# Swapping side chains on a minibinder for shikimate kinase

The target is shikimate kinase from Bizionia: MNIILLGYMTSGKSIIGQKLSQILEKPFQDLDDYIEIKENMSISDIFKTRGEIYFRKIESKHLSSFLQQKDVVMSLGGGTPCYGNNMALIKQQPDALSVYLNVSVAELGNRLFLNKASRPLVSHLVSQEEVTEFVGKHIFERLNFYNQANISVNGNKTPDEIVESIILKLV

The starting design is an 82-residue minibinder: SSKKFNTKFLRIYKSIVDKIREDPSYYEEVIEFLKREVKKVKKENDPVDKLRYRTIKLKALQVAEDEGFKERIRELLEELES

In silico complex, binder last:
Amino acid sequence: MNIILLGYMTSGKSIIGQKLSQILEKPFQDLDDYIEIKENMSISDIFKTRGEIYFRKIESKHLSSFLQQKDVVMSLGGGTPCYGNNMALIKQQPDALSVYLNVSVAELGNRLFLNKASRPLVSHLVSQEEVTEFVGKHIFERLNFYNQANISVNGNKTPDEIVESIILKLV
Amino acid sequence: SSKKFNTKFLRIYKSIVDKIREDPSYYEEVIEFLKREVKKVKKENDPVDKLRYRTIKLKALQVAEDEGFKERIRELLEELES
């Protein structure tokens, strides 16, 4: 069985995925890392040199091959479910559980503000209030995709509590 | 067991849940198994195993209806949380 983590940037998909990997004795893999290996190029450089339309095309292609793996804990990019037919493809996977890490807008805004210098979408914003407002609008556009996950868990809890919440849904 | 639950932890987790749901005649078998595992986990003091058995406790309390059995589960697994 695959476990597929989705959620907004800074929701903790990698932290939760790595912890699940340890407990469940399954490998952890991140889609963005997988794409960069397959393209031999960073996602940032793919955007700069080929643009977003091209990136979303190769993302969908690589997502298709990525999802063919068995018994893996997977994390997706924050935008991955929201483009093309990607969410439909995720939902079609046999023997998989998709999980939305639902972190509040306020908490995501705080996390993103603390790291805004490394985040081009928000690096120009001055205050935490501005970052939180951006996050709220951006998530509003994405919620219809995230809410299609098989389950949603409260991402404001501790990592251990989040992982427990996911495992409790397996049976 | 299902191919979905094909790792050591997942096989144990699924088996315990199925036994609790199926018939109270399995309760003593579950308790005896958990006694052995609590002893091992305490000796090894592995935080990953502690979380695994905390999760098993939470699920057992969720699916079991018998209060006597639930009380035995609580007592047995409190040792790992101290």

The site spans two target helices, one carrying Ile23 and Leu24, the other Ile167, Leu168 and Leu170. Around this hydrophobic patch lie the target's acidic Glu25, Asp160 and Glu164 and its chain ends, Met1 and Val171. The binder meets it with an N-terminal loop and helices 1 and 3.

Every structure and effect described here comes from computation, not measurement. Each variant is compared with the parent sequence, meaning the best design so far.

## F5A + L10T

The binder's loop residue Phe5 rests against target Leu170 and Val171, while Leu10 in helix 1 meets target Leu24. What happens when both shrink?

Result: The variant is predicted to bind more weakly and is dropped. Ala5 has no lasting contact, Thr10 only grazes target Leu24, and binder Phe9 loses target Ile167. Reduced hydrophobic packing is the likely cause, though the two swaps cannot be separated here.

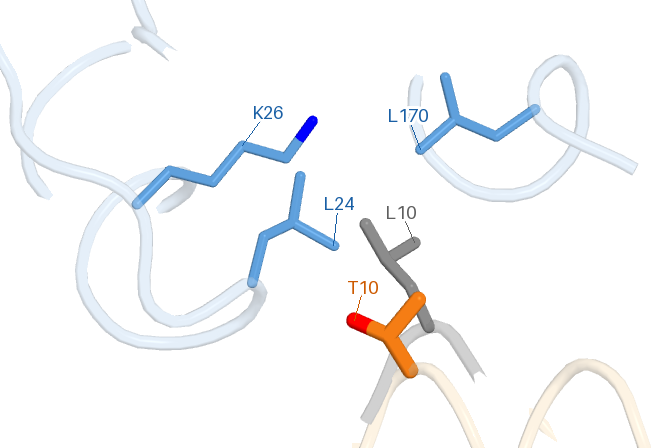
L10T near target Leu24, Lys26 and Leu170, with the old side chain gray, the new one orange and target residues blue. Throughout, dashed lines are the polar contacts of just the one model drawn; some don't hold up in repeat predictions, and the text doesn't count them.

## K57L

Lys57, in binder helix 3, makes no sustained contact with the target. Does a leucine there matter?

Result: The calculation disfavors it, so lysine stays. Leu57 does not engage the target either, yet the binder sits differently. The contacts do not explain why.

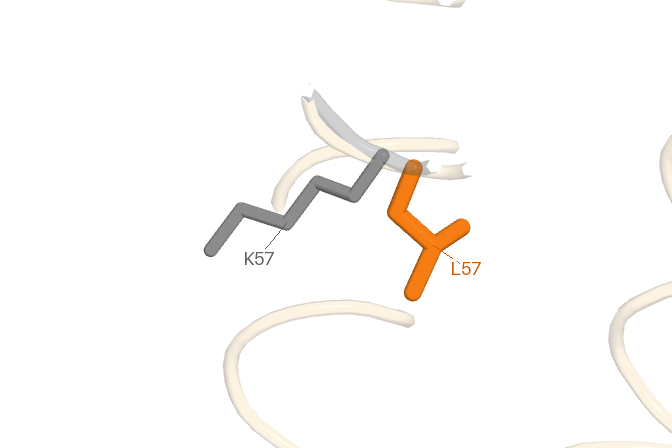
K57L, with the old binder overlaid on the new pose and no target residue close enough to draw.

## T7Y + F9L

Binder Thr7, in the loop, hydrogen-bonds to the backbone of target Leu24 and touches Glu25. Phe9 in helix 1 covers target Ile23, Leu24 and Ile167, and its backbone bonds to Glu25. How do tyrosine and leucine compare?

Result: This is a large predicted loss, and the parent sequence stands. The binder can no longer be placed reliably. Crowding by tyrosine or removal of the phenylalanine ring could each be responsible.

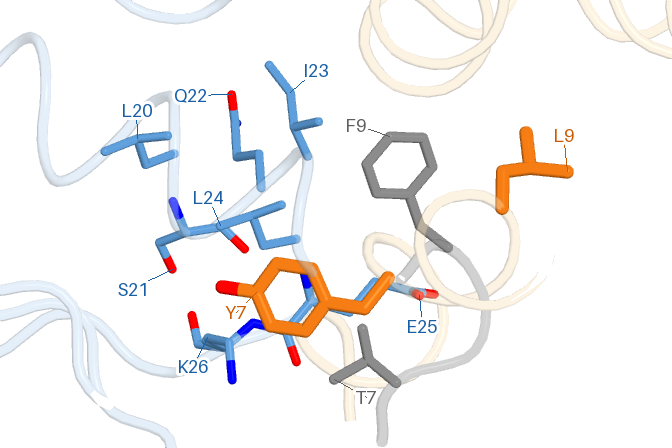
T7Y + F9L laid onto the parent's pose, beside target residues including Ile23, Leu24 and Glu25.

## L51F + E65D

Leu51 in binder helix 3 lies against target Ile23, Asp160 and Glu164, while binder Glu65 sits in a loop without a regular target partner. What do a ring at 51 and a shorter acid at 65 do?

Result: The pair is predicted to bind more tightly and joins the parent sequence. Phe51 keeps leucine's partners and adds target Val163, while Asp65 stays out of contact. The ring's fuller coverage is a plausible reason, although neither swap is tested alone.

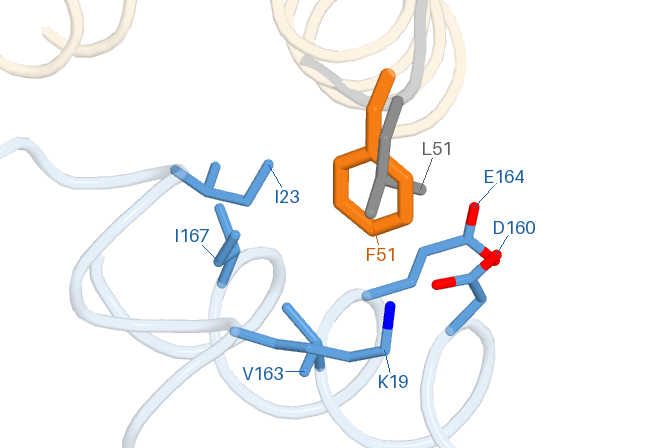
L51F among target residues including Ile23, Asp160, Val163 and Glu164.

## K8P + T55I

Binder Lys8, at the start of helix 1, only brushes target Glu25, and Thr55 in helix 3 contacts target Ile167. How do proline and isoleucine fare?

Result: The calculation favors this variant, and both swaps are carried forward. Pro8 settles against target Glu25. Ile55 meets target Ile167 and Glu164, while binder Phe51 gives up the latter. Proline may steady the helix start, and isoleucine may suit a nonpolar neighbor better than threonine does, but their shares are unknown.

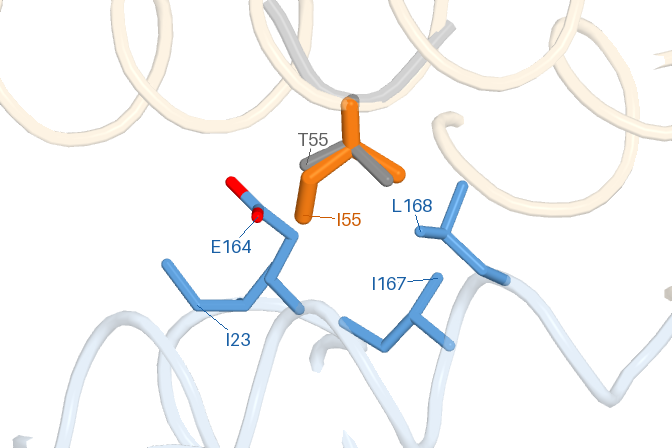
T55I with target Ile23, Glu164, Ile167 and Leu168.

## K4R + Y13F

The binder's loop residue Lys4 skims target Met1. Tyr13 in helix 1 touches target Ile167 and Val171 and hydrogen-bonds to the Ile167 backbone. What follows from two conservative swaps?

Result: They are expected to hurt badly and are not kept. Arg4 finds no stable partner, and Phe13 keeps the packing but loses the hydrogen bond. Binder Phe5, Pro8 and Phe9 also shed contacts, although binder Arg52 gains a salt bridge to target Glu25. The missing hydroxyl is a suspect, but this pair alone cannot establish that.

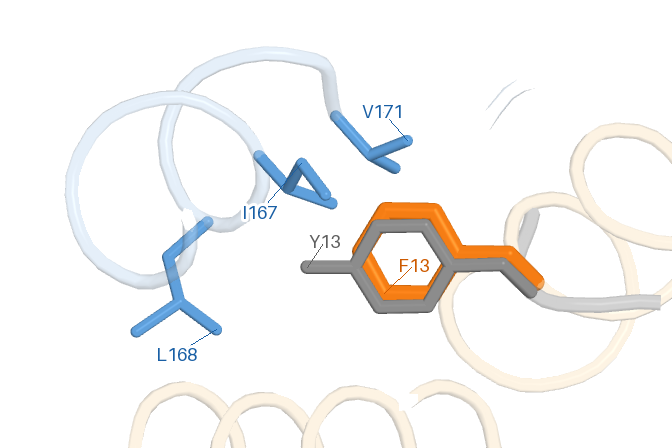
Y13F beside target Ile167, Leu168 and Val171.

## K3S

Lys3 in the binder's loop leans on target Met1. What does a short serine change?

Result: The prediction is about the same, and Lys3 remains. Ser3 makes only glancing contact with target Met1 and Asp71, suggesting that lysine's packing contributes little.

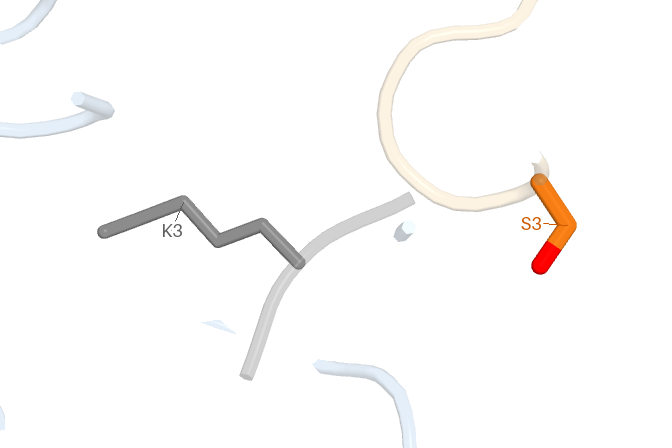
K3S, with the old binder superimposed on the new pose and no target residue in drawing range.

## K4R + I12V

Binder Lys4 has just its faint contact with target Met1, and Ile12 in helix 1 has no consistent contact. How does arginine fare alongside a valine?

Result: Neither a gain nor a loss is predicted, so the parent sequence holds. Arg4 lies against target Met1 and forms a salt bridge with Asp95, while Val12 stays off the interface. Competition from water may limit what that charge pair is worth.

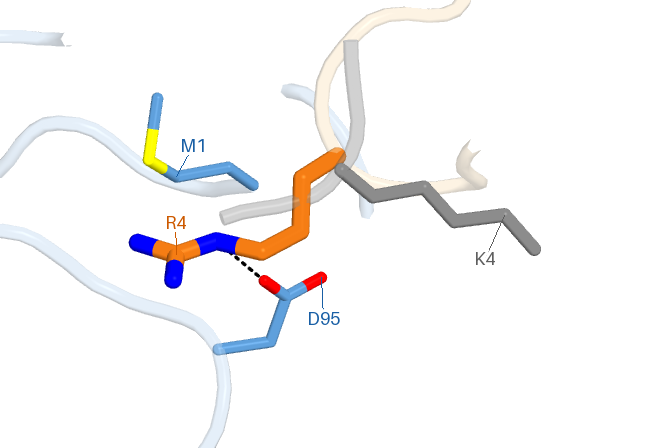
K4R with target Met1 and Asp95.

## S2N

Ser2, near the tip of the binder's loop, lightly touches target Asp95. Does the longer asparagine make a difference?

Result: Predicted binding hardly moves, and serine is retained. Asn2 holds no contact, so this position probably adds little to the interface.

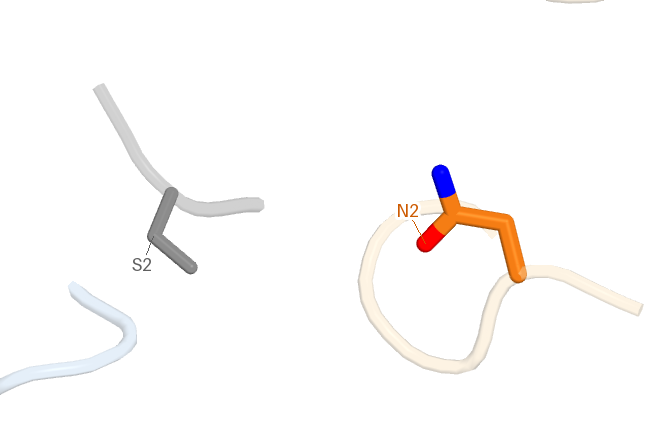
S2N, with the old binder laid onto the new pose and no target residue near enough to show.

## R21E + F51V

Arg21 in binder helix 1 grazes target Val171, while binder Phe51 spans target Ile23, Asp160 and Val163. What comes of reversing one charge and trading the ring for valine?

Result: The variant is predicted to bind much more weakly and is discarded. Glu21 loses touch with the target, Val51 reaches only target Ile23, and binder Leu58 loses target Glu164. Valine is probably too short to bridge the two target helices, though the charge reversal may contribute.

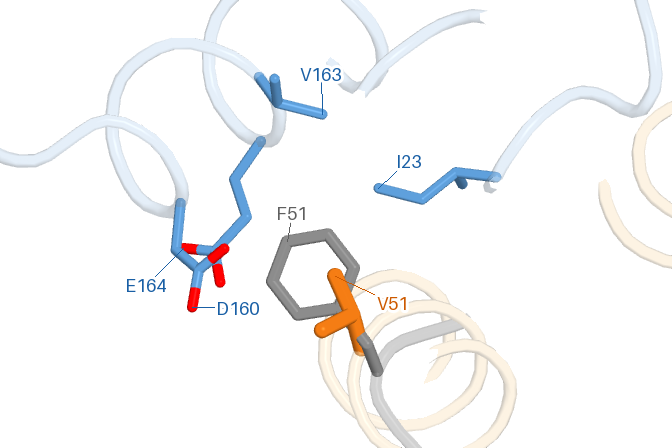
F51V facing target Ile23, Asp160, Val163 and Glu164.

## K4R

Binder Lys4 still sits at the fringe of target Met1. What does arginine do by itself?

Result: The calculation is essentially indifferent, and the swap is not adopted, even though Arg4 again contacts target Met1 and pairs with Asp95. Since K4R is neutral alone, Y13F becomes the likely source of the large predicted loss in K4R + Y13F.

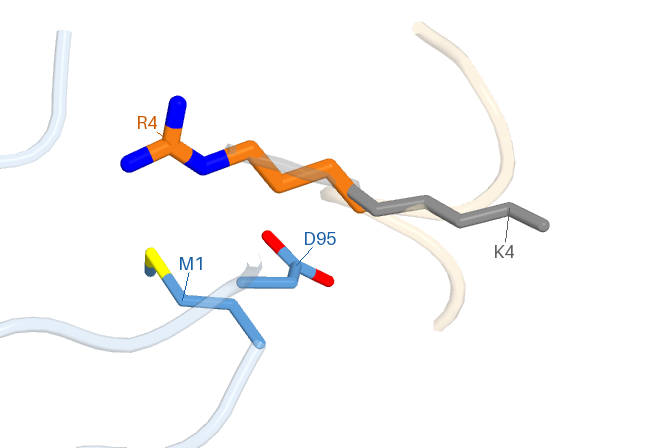
The single swap K4R beside target Met1 and Asp95.

## F51M

The ring of binder Phe51 covers target Ile23, Asp160 and Val163. How does a flexible methionine compare?

Result: The two come out about level in the prediction, and phenylalanine stays. Met51 reaches the same target residues, which suggests that nonpolar reach matters more here than aromaticity.

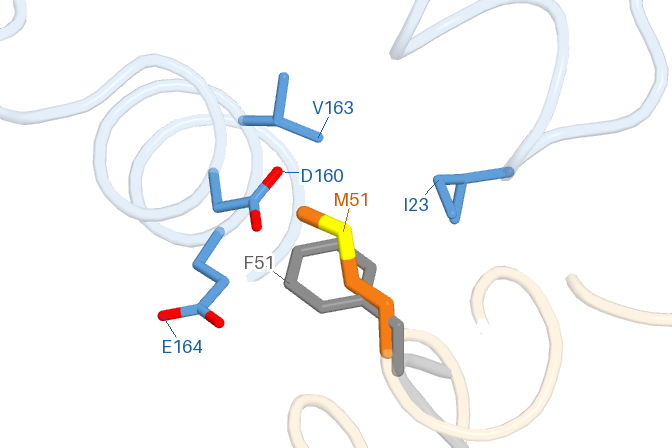
F51M against target Ile23, Asp160, Val163 and Glu164.

## R52V

Arg52 in binder helix 3 hydrogen-bonds to the backbone of target Gln22 and Ile23 and lies along Ile23 and Glu25. What if it becomes valine?

Result: The swap is strongly disfavored by the calculation and is left behind. No dependable binding arrangement emerges. Arginine probably anchors the binder to free carbonyls at the end of the target helix, which valine's side chain cannot do.

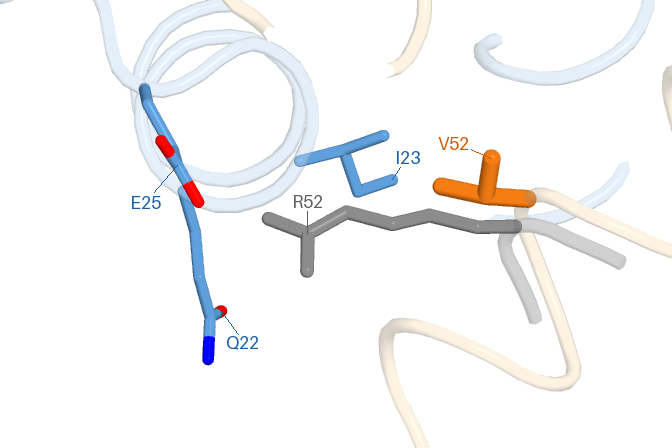
R52V with target Gln22, Ile23 and Glu25.

## F51E

Binder Phe51 contacts the target's nonpolar Ile23 and Val163 as well as Asp160. How does glutamate fare there?

Result: A large predicted loss leaves the parent sequence unchanged. Glu51 packs only against target Ile23 and brings its negative charge near target Asp160. Repulsion and lost hydrophobic contact probably act together.

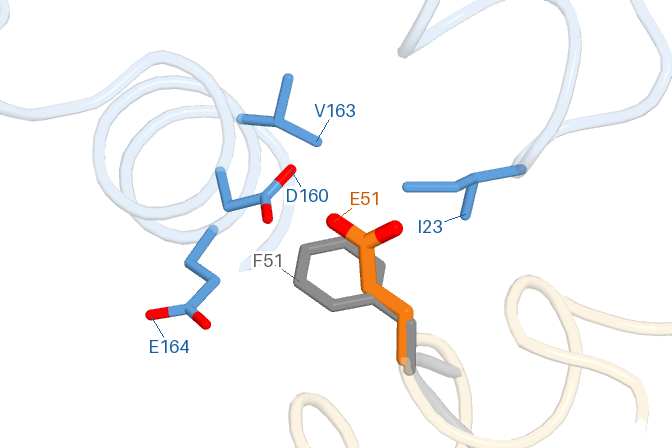
F51E near target Ile23, Asp160, Val163 and Glu164.

## K4T

Back in the binder's loop, Lys4 makes only passing contact with target Met1. What does a small, polar threonine do?

Result: K4T is a predicted gain and enters the parent sequence. Thr4 hydrogen-bonds to the backbone of target Met1 and nestles against target Asp95, bonding to it through both side chain and backbone. These short-range bonds may fix the loop in place better than a flexible lysine or arginine can.

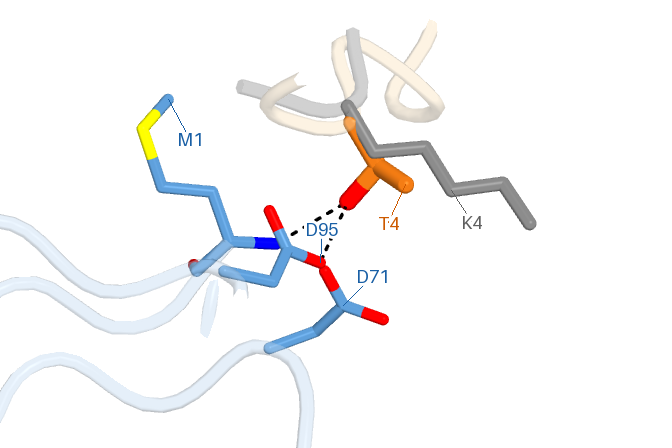
K4T with target Met1, Asp71 and Asp95.

## Y13R + R52Q

Binder Tyr13 and Arg52 both hydrogen-bond to the target backbone, the first at Ile167 and the second at Gln22 and Ile23. What happens with different hydrogen-bond donors?

Result: Far weaker binding is predicted, and neither swap is kept. The binder has no well-defined placement. Side-chain length and shape probably matter along with the ability to donate a bond, though the loss cannot be assigned to one position.

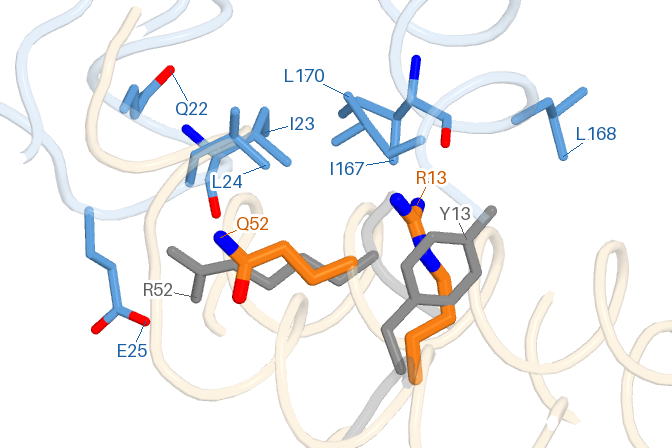
Y13R + R52Q laid onto the parent's pose, with target residues including Gln22, Ile23 and Ile167.

## F5I

In the binder's loop, Phe5 now touches target Met1, Leu170 and Val171. How does another hydrophobic residue, isoleucine, compare?

Result: This swap is expected to hurt greatly, so Phe5 stays. Ile5 makes no persistent contact, binder Lys3 loses target Met1 and Leu97, and binder Thr4 loses its bond to Met1. The ring appears to seat the surrounding loop, consistent with the earlier predicted loss for F5A + L10T.

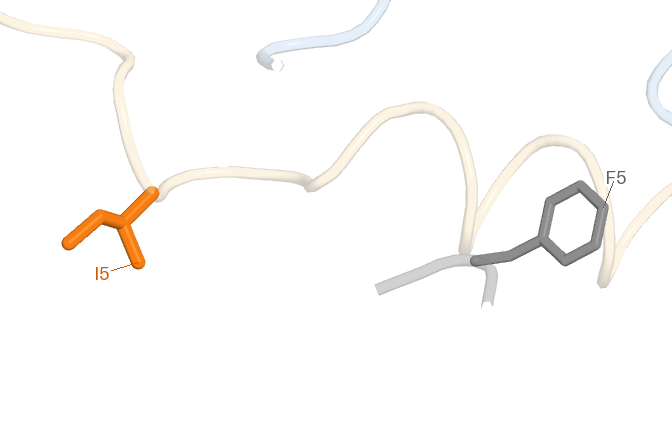
F5I, with the old binder overlaid on the new pose and no target residue close enough to appear.

## V17A + K59H

Val17 in binder helix 1 touches target Val171. Lys59 in helix 3 lies against target Leu168 and Val171 and hydrogen-bonds to their backbones. What do alanine and histidine change?

Result: The calculation heavily disfavors the pair, which is set aside. With no trustworthy pose, new contacts cannot be read. Either shorter side chain might loosen the hold on the target's C-terminus.

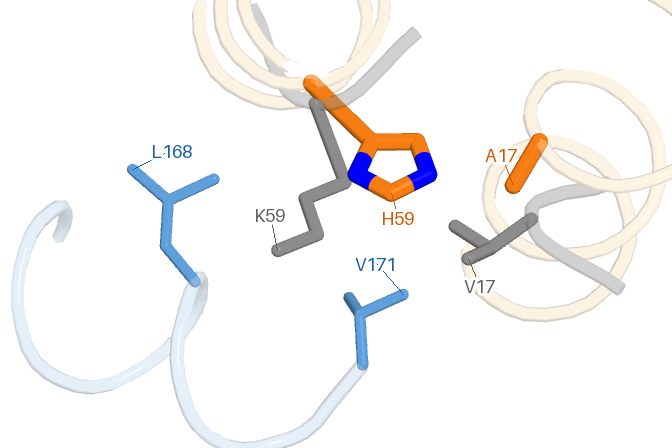
K59H and V17A near target Leu168 and Val171.

## The final design

The best design carries K4T + K8P + L51F + T55I + E65D: SSKTFNTPFLRIYKSIVDKIREDPSYYEEVIEFLKREVKKVKKENDPVDKFRYRIIKLKALQVADDEGFKERIRELLEELES

It is predicted to bind far more tightly than the starting design, and its interface is modelled with confidence.

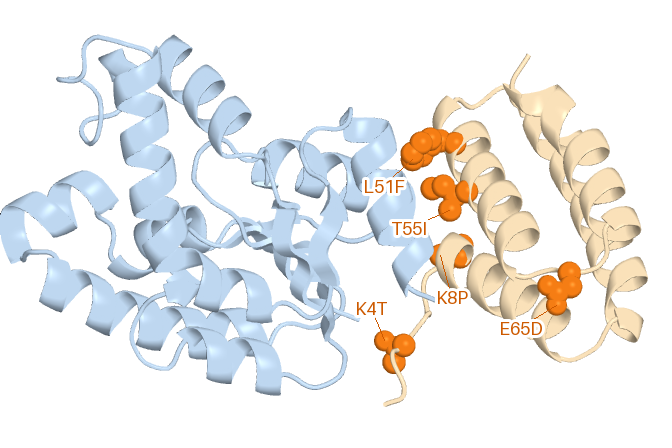
The final complex, with the target pale blue, the binder pale orange and side chains that differ from the start as orange spheres.

## What this target wants from a binder

The predictions favor broad nonpolar coverage of target Ile23, Leu24, Val163 and Ile167, supplied here by binder Phe9, Leu10, Phe51 and Ile55. Position 51 has the clearest preference, a large hydrophobic side chain such as phenylalanine or methionine. Support for the others, and for binder Pro8, comes from paired swaps.

Around that patch, they favor hydrogen bonds to the target backbone, from binder Arg52, probably Tyr13 and, less certainly, Lys59. In the binder's loop, they favor phenylalanine at 5, against the target's chain ends, and threonine at 4, bonded to target Met1 and Asp95.

The calculations argue against an acid at binder position 51, and probably a short side chain there too. They also discourage removing the ring at 5 or replacing the residues that bond to the target backbone. Adding a salt bridge at the rim, as binder Arg4 does, brings no predicted benefit.